Student: An arginine on one of the target's helices faces a cluster of the antibody's heavy-chain side chains. The target is the B5 domain of the phenylalanine--tRNA ligase beta subunit from Helicobacter hepaticus.

Target sequence: IDEITIKTTFKAINQIIGIELDKEEIATILKRLNFKLDATCDENFFMVTVPNYRHDIQSIQDVAEEVLRIYGIDNVSS

Starting antibody Fv: VH: QVQLVQSGAEVKKPGASVKVSCKAFGYNFTIGFIHWVRQAPGQGLEWVGWIDIRSGITNYAQKFQGRVTMTRDTSISTAYMELSRLRSDDTAVYYCARLNIFENAFDIWGQGTMVTVSS VL: DIQMTQSPSSVSASVGDRVTIACRASESIGNWLNWYQQRPGKAPQLLIYAASRLQSGVPSRFSGSGSGTDFTLTINSLQPEDFATYYCQQLQNIPATFGGGTKLEIK

Predicted starting complex, target first:
Amino acid sequence: IDEITIKTTFKAINQIIGIELDKEEIATILKRLNFKLDATCDENFFMVTVPNYRHDIQSIQDVAEEVLRIYGIDNVSS
Amino acid sequence: QVQLVQSGAEVKKPGASVKVSCKAFGYNFTIGFIHWVRQAPGQGLEWVGWIDIRSGITNYAQKFQGRVTMTRDTSISTAYMELSRLRSDDTAVYYCARLNIFENAFDIWGQGTMVTVSS
Amino acid sequence: DIQMTQSPSSVSASVGDRVTIACRASESIGNWLNWYQQRPGKAPQLLIYAASRLQSGVPSRFSGSGSGTDFTLTINSLQPEDFATYYCQQLQNIPATFGGGTKLEIK
């Protein structure tokens, strides 16, 4: 199964989830889930490479939903 | 101004444990990752594992699984690595390092903590 | 695990020389290759990330190139402070793995 790469921005993710998360918080959540982040091309957008075992993640909406889900878990457990 | 400051050198006997601390200064230590890397005398660098500061979730290199525990205390901006059942080949300088998640590289390193295991 | 092979293991050079250090990965790592400098008795310091991006504060005489499996660190016009050991490191996948190091000595 081929890895999928999604081009997005931190602003677009925040718009989808309806919360203003710092870019570092979004990036940390994604890195913990084993996504690869490539922001070296442009400070305003980044490429997210989805782990090949995550067949359920195909779009920016799916990425944003994972960010929201993990953010919710992190804030309940604290 | 951003820095990681580690606890002092330790001398231990085989079978003991050691706990190394790594205190962060100059940045927000409520999120991100701390990695631990060791270097035996005259040798190269070896990755030990990481801890996610927010969640406390850890990931350890296979050879340390079962002997290493990484923790953190965000109230004092400090990460810890504890290595148990020490043996002579654990003698090394132990470094903590911050992952710069956007660079995907270790941009800040602690000064290192020498752990000597001798009978 | 991804194995990183560095060459040469040591090199002797003079101030002002140009030095090239090679690093090879056992499988493709894209551009997720970092270079660190370690002076004797000191912690490593980041020089290059993403194969070719210069870390802030690193002199422009350092440069990195390559992608996939073959990477190069180049130091132009060596300075006295450049005599150190250099490590490449992949972070495409965990465990992070390092090359064996290249010791750069003054001739």
């Amino acid at each position: 199964i081929d890895e999928i790469t999604i081009k997005t921005t931190f602003k677009a993710i925040n718009q989808i989830i309806g919360i203003e998360l710092d870019k570092e918080e979004i990036a940390t959540i994604l890195k913990r889930l084993n996504f690869k982040l490539d922001a070296t091309c442009d400070e305003n957008f980044f490429m997210v490479t989805v782990p090949n075992y995550r067949h359920d993640i195909q779009s920016i909406q799916d990425v944003a939903e994972e960010v929201l889900r993990i953010y919710g878990i992190d804030n309940v457990s604290s | 101004q951003v820095q990681l400051v580690q606890s002092g050198a330790e001398v231990k006997k085989p079978g003991a444990s050691v706990k190394v601390s790594c205190k962060a200064f100059g940045y927000n230590f409520t999120i991100g990752f701390i990695h631990w890397v060791r270097q035996a005398p005259g040798q190269g660098l070896e990755w030990v594992g990481w801890i996610d500061i927010r969640s406390g979730i850890t990931n350890y290199a296979q050879k340390f699984q079962g002997r290493v525990t990484m923790t953190r205390d965000t109230s004092i901006s400090t990460a810890y690595m504890e290595l148990s059942r020490l043996r002579s080949d654990d003698t090394a300088v132990y470094y903590c390092a911050r992952l710069n998640i956007f660079e995907n590289a270790f941009d800040i390193w602690g000064q290192g903590t020498m752990v000597t295991v001798s009978s | 695990d991804i194995q990183m092979t560095q060459s040469p293991s040591s090199v002797s050079a003079s101030v002002g020389d140009r030095v090239t250090i090679a690093c090879r990965a056992s499988e493709s790592i894209g551009n997720w290759l970092n270079w660190y400098q370690q002076r004797p008795g000191k912690a490593p310091q980041l020089l290059i990330y993403a194969a070719s991006r210069l870390q802030s504060g690193v002199p422009s005489r350092f440069s990195g190139s390559g992608s996939g499996t073959d990477f190069t660190l180049t130091i132009n016009s060596l300075q006295p402070e450049d005599f150190a050991t250099y490590y490449c490191q992949q972070l495409q996948n965990i465990p992070a793995t390092f090359g064996g190091g290249t010791k750069l000595e003054i001739k």

How do they fit together?

Tutor: Every structure and binding outcome here is computed, and none is measured. Numbering runs sequentially along each chain; H: and L: mark the antibody's heavy and light chains, and target residues have no prefix.

Your arginine, R32, forms a salt bridge with H:D52 and also meets H:F33, H:S55 and H:I57. The heavy-chain loops cover its helix from K23 onward, while the light chain reaches D38 on a strand and T40 in a loop.

Student: What happens with H:F33Q and H:L99V together?

Tutor: This variant is predicted to bind far worse than the start. H:F33, in CDR-H1, lies against T28, K31 and R32, and H:L99, in CDR-H3, against K31. The variant has no reliable modelled placement. Losing hydrophobic cover over the helix may be why, though the edits cannot be judged separately.

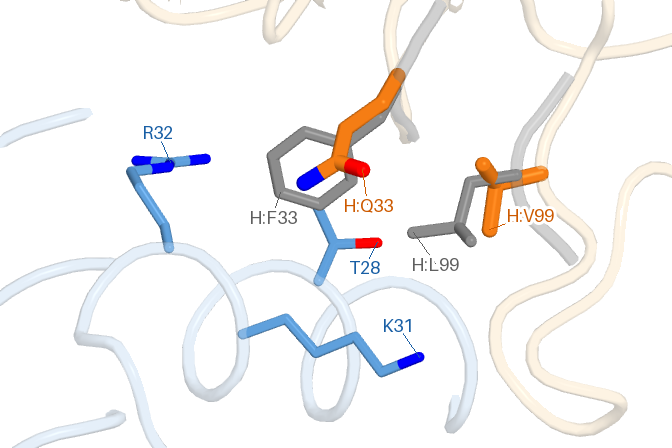
H:F33Q and H:L99V beside T28, K31 and R32, with old side chains gray, new ones orange and target residues blue. Here and below, any dashes link polar atoms that lie close in one sampled model; the description keeps to bonds found in a majority of the models.

Student: And H:F33Y with H:N104D?

Tutor: The pair scores far below the start. It adds a hydroxyl to the ring and turns the CDR-H3 amide that hydrogen-bonds to K31 into an acid. An acid near lysine sounds attractive, but no dependable complex emerges to show what either edit does.

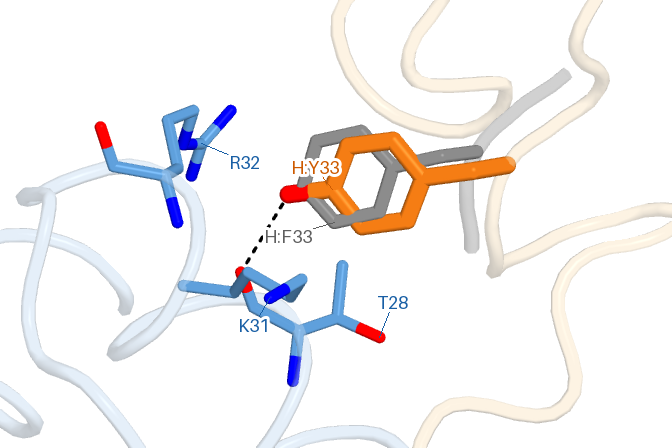
H:F33Y with target residues T28, K31 and R32.

Student: What about L:W32R in CDR-L1?

Tutor: It is expected to enhance affinity, and this becomes the best design so far. The tryptophan simply rests against D38. Arginine forms a salt bridge with that acid and also contacts K36, so matching the strand's negative charge probably helps.

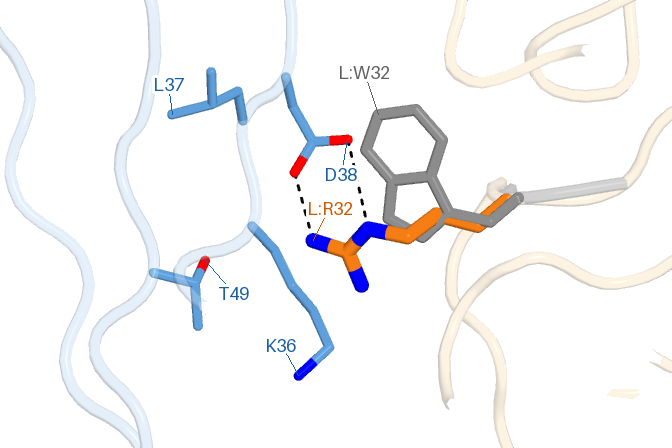
L:W32R with K36, L37, D38 and T49.

Student: On that background, how does H:F33Y fare alone?

Tutor: It is predicted to impair binding. Tyrosine keeps the ring's three partners and adds hydrogen bonds to the backbone of T28 and R32. Nearby, H:I31 gains contact with E25 while H:I101 loses K31. The new bonds may not repay the cost of burying a hydroxyl and shifting its neighbours.

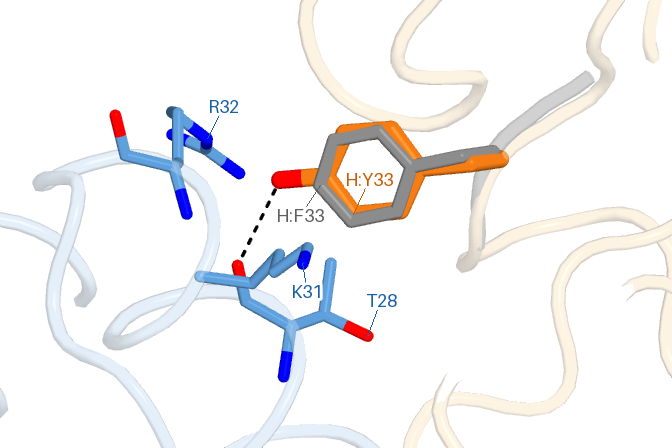
H:F33Y against T28, K31 and R32.

Student: Suppose H:S55A is combined with H:I101V?

Tutor: That is predicted to improve binding, and both edits carry forward. In CDR-H2, the serine only grazes R32 in the L:W32R design, whereas alanine sits against it. In CDR-H3, valine keeps isoleucine's contacts with A27 and K31 but gives up T28. Compact nonpolar groups may fit the helix better, though neither edit can take the credit alone.

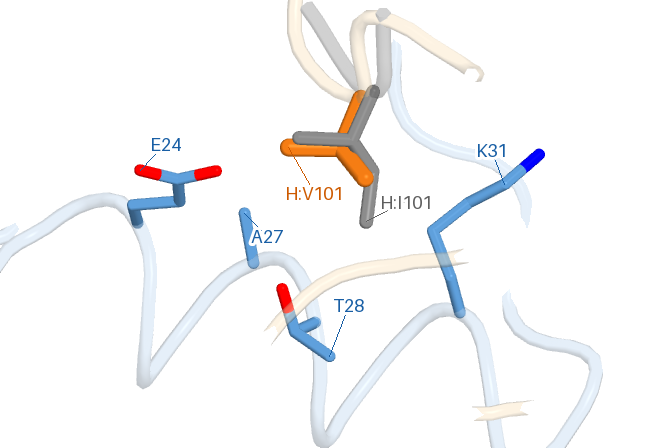
H:I101V near E24, A27, T28 and K31.

Student: What does H:R54Y do, together with the reversal H:V101I?

Tutor: They are expected to reduce affinity sharply. Tyrosine still touches D74 but loses the arginine's salt bridge to E25, and the restored isoleucine keeps A27 while trading K31 for T28. Removing a positive charge between two acids is a plausible cost, although the reversal may contribute.

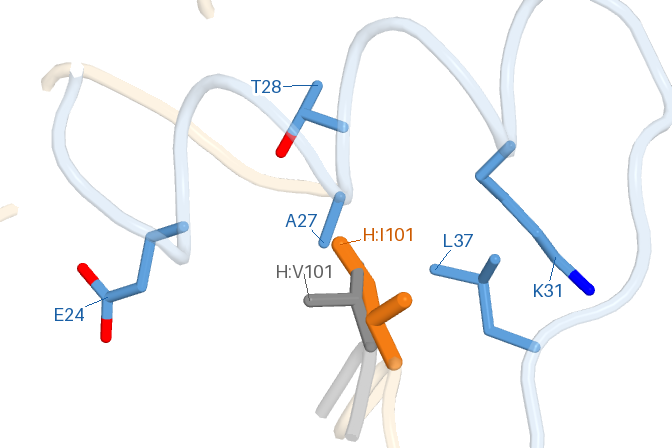
H:V101I among E24, A27, T28, K31 and L37.

Student: How about an acid next to R32, with H:A55E?

Tutor: It scores below the best design so far. Glutamate touches R32 as alanine does, but forms no salt bridge and comes close to D74. Repulsion between the two acids is the likely penalty.

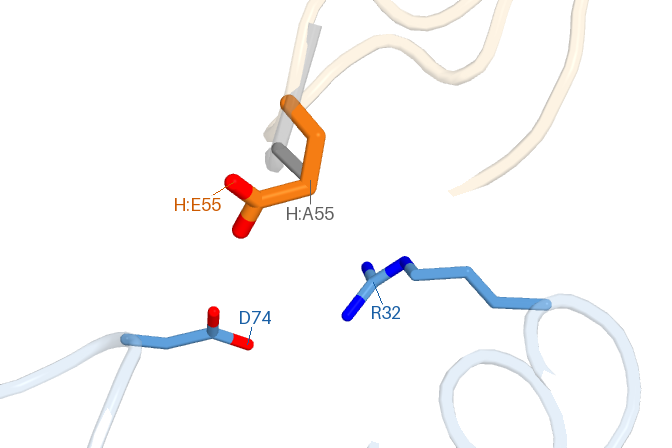
H:A55E with R32 and D74.

Student: What is the prediction for H:G32N plus H:F33T?

Tutor: It is predicted to be severely damaging. The glycine only brushes T28, while the phenylalanine spans T28, K31 and R32. Adding bulk at one position and removing the ring next door could reshape CDR-H1, but the variant cannot be placed with confidence.

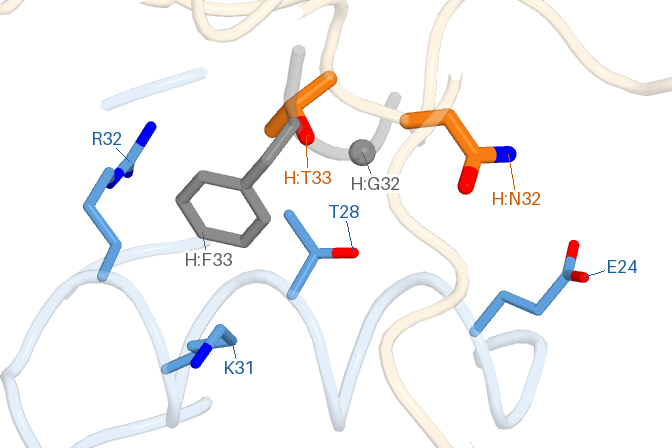
H:G32N and H:F33T beside E24, T28, K31 and R32.

Student: And H:I31S with H:D52R?

Tutor: This one scores far below the best design so far. H:I31 normally leans on E24, and H:D52 pairs with R32. The edits shrink the first side chain and reverse the second's charge, which would presumably repel R32. No trustworthy bound arrangement is available to confirm that.

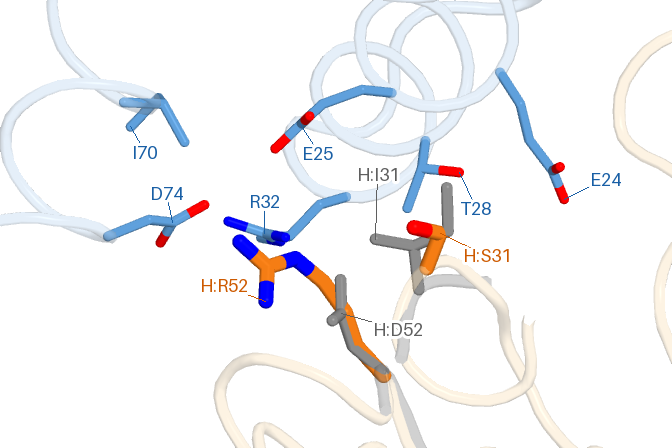
H:I31S and H:D52R, laid onto the earlier design's pose, with E24, E25, T28, R32, I70 and D74.

Student: Does H:A55T change anything?

Tutor: It is predicted to bind worse. Threonine retains the contact with R32, but H:R54 now lies near that target arginine, positive beside positive. Both replacements larger than alanine lose ground, suggesting that this spot suits a small side chain.

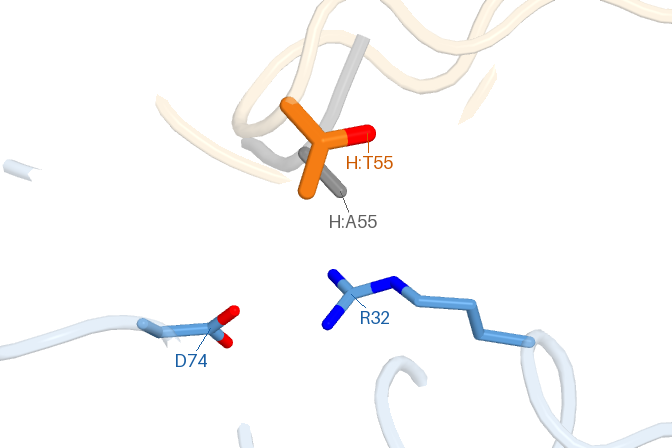
H:A55T next to R32 and D74.

Student: What follows from H:D52N and H:F102W?

Tutor: A large drop in predicted affinity. Asparagine still touches R32, with a hydrogen bond replacing the salt bridge. In CDR-H3, tryptophan keeps F10 and A27 but exchanges K23 and E24 for L37 and F46, and L:Q92 loses contact with K36. The lost charge, the bigger ring or both could be responsible.

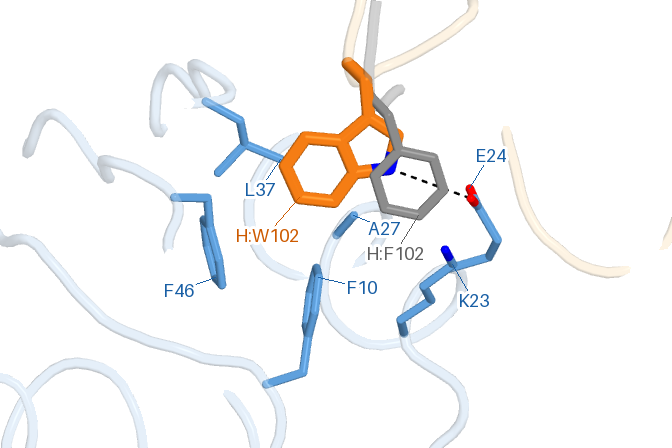
H:F102W among F10, K23, E24, A27, L37 and F46.

Student: And if H:D52N is paired with H:R54N instead?

Tutor: That is predicted to impair binding greatly. These edits remove the charges behind CDR-H2's salt bridges to R32 and E25, and the antibody finds no convincing position on the target. This fits a need for charge pairing, without showing which bridge matters more.

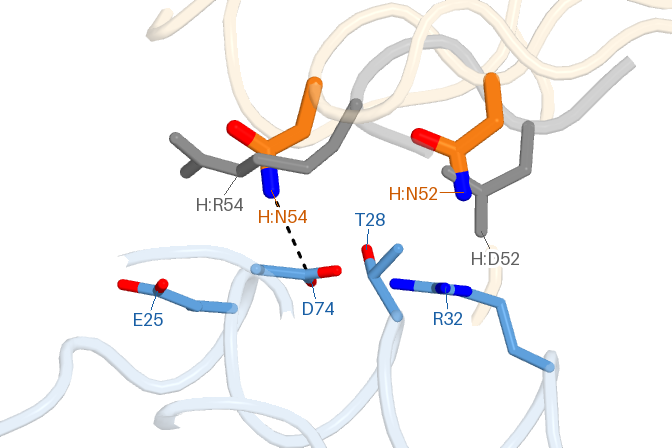
H:D52N and H:R54N with E25, T28, R32 and D74.

Student: What about two isoleucines, H:N104I and L:Q92I?

Tutor: They are expected to reduce affinity steeply. H:N104 hydrogen-bonds to K31, and L:Q92, in CDR-L3, lies against K36. The new contacts are too uncertain to describe, but isoleucine offers no polar partner for a lysine's charged tip, which may explain the loss.

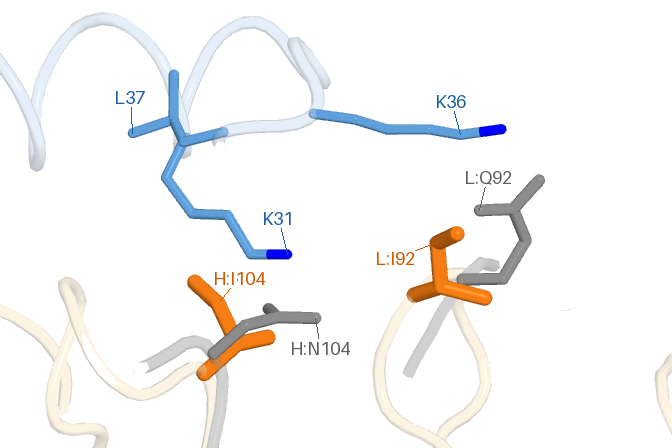
H:N104I and L:Q92I near K31, K36 and L37.

Student: How does H:I57P compare?

Tutor: It scores below the best design so far. Isoleucine helps CDR-H2 enclose R32, whereas proline makes no lasting contact with the target. That lost packing probably matters, and proline may also constrain the backbone.

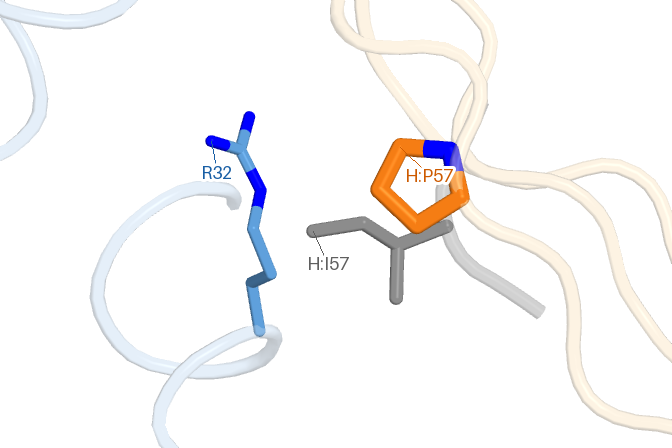
H:I57P beside target R32.

Student: And H:F102I?

Tutor: It is predicted to be tolerated, with essentially no change, so phenylalanine stays. The ring reaches F10, K23, E24 and A27, while isoleucine touches only F10. Perhaps the hydrophobic contact with F10 supplies most of this position's value.

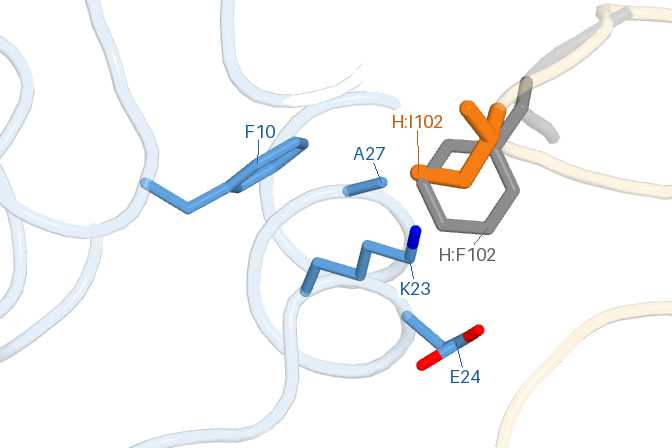
H:F102I with F10, K23, E24 and A27.

Student: What does H:N104L do by itself?

Tutor: It is predicted to be highly damaging. Leucine is roughly asparagine's size but cannot hydrogen-bond to K31, and no credible complex results. Variants carrying aspartate or isoleucine here also fare badly, though alongside other edits, so the neutral amide seems the best fit.

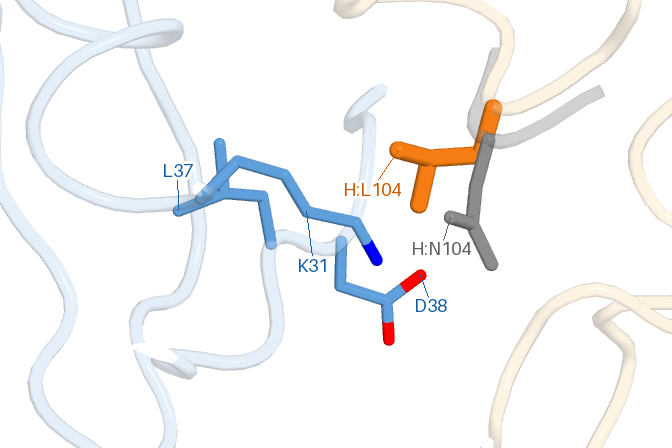
H:N104L near K31, L37 and D38.

Student: What about L:Q92D?

Tutor: It is predicted to be advantageous and joins the best design so far. Glutamine merely touches K36, while aspartate forms a salt bridge with it. The antibody's L:R32 now also sits close to that lysine's positive charge, but the new pairing apparently outweighs any repulsion.

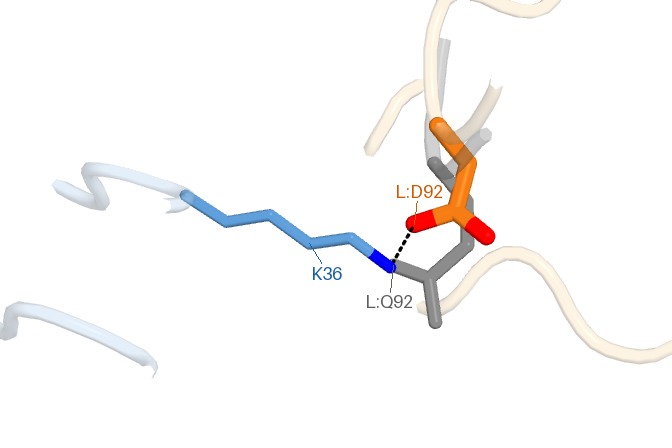
L:Q92D beside K36.

Student: And H:G32N on its own?

Tutor: It scores far below the best design so far and is dropped. Where glycine scarcely reaches T28, asparagine hydrogen-bonds to E24. H:I31 gains a backbone hydrogen bond to T28 and loses contact with E25. These contacts do not explain so large a fall; the loop may need glycine's small size or flexibility.

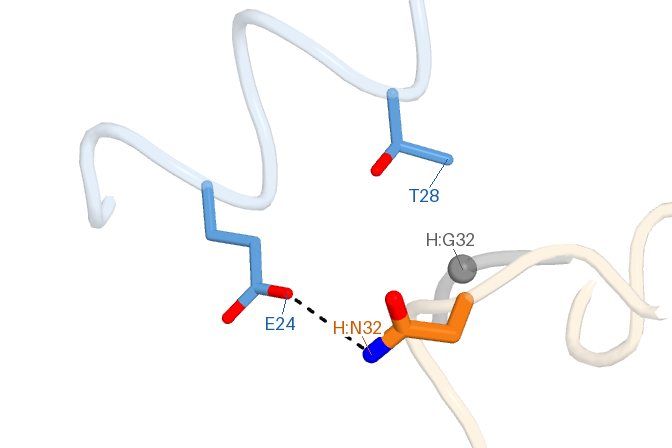
H:G32N with E24 and T28.

Student: Which design ranks highest overall?

Tutor: The one carrying H:S55A, H:I101V, L:W32R and L:Q92D. It is predicted to bind far better than the start, with moderate confidence in the modelled interface.

Its sequence is: VH: QVQLVQSGAEVKKPGASVKVSCKAFGYNFTIGFIHWVRQAPGQGLEWVGWIDIRAGITNYAQKFQGRVTMTRDTSISTAYMELSRLRSDDTAVYYCARLNVFENAFDIWGQGTMVTVSS VL: DIQMTQSPSSVSASVGDRVTIACRASESIGNRLNWYQQRPGKAPQLLIYAASRLQSGVPSRFSGSGSGTDFTLTINSLQPEDFATYYCQQLDNIPATFGGGTKLEIK

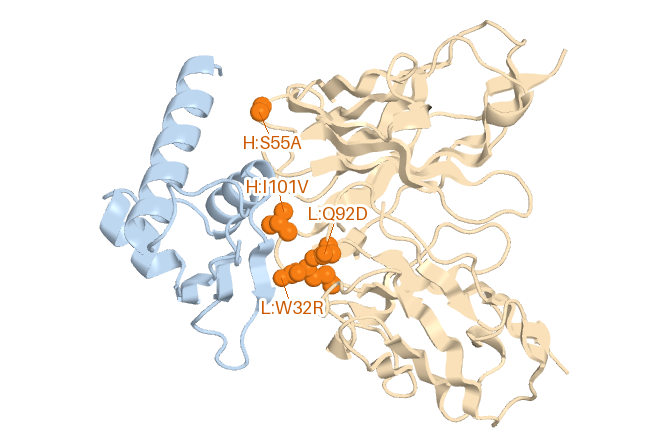
The whole final complex, with the target pale blue, the binder pale orange and side chains that differ from the start as orange spheres.

Student: So what does this target want from a binder?

Tutor: On the helix, the predictions favor nonpolar packing bordered by matched polar groups. H:F33 covers T28, K31 and R32, with H:I57 and H:L99 alongside. An acid at H:52 pairs with R32, an arginine at H:54 with E25, and the amide of H:N104 with K31. Alanine at H:55 and valine at H:101 are favored as a pair, and either phenylalanine or isoleucine at H:102 serves against F10. On the strand, they favor opposite charges: L:R32 for D38 and L:D92 for K36.

They argue against a hydroxyl on the H:33 ring, asparagine in place of H:G32, larger side chains at H:55, proline at H:57, a hydrophobic residue at H:104, and combinations that strip CDR-H2 of its salt bridges. An added hydrogen bond is not enough reason to keep an edit, since predicted binding can fall even as one forms.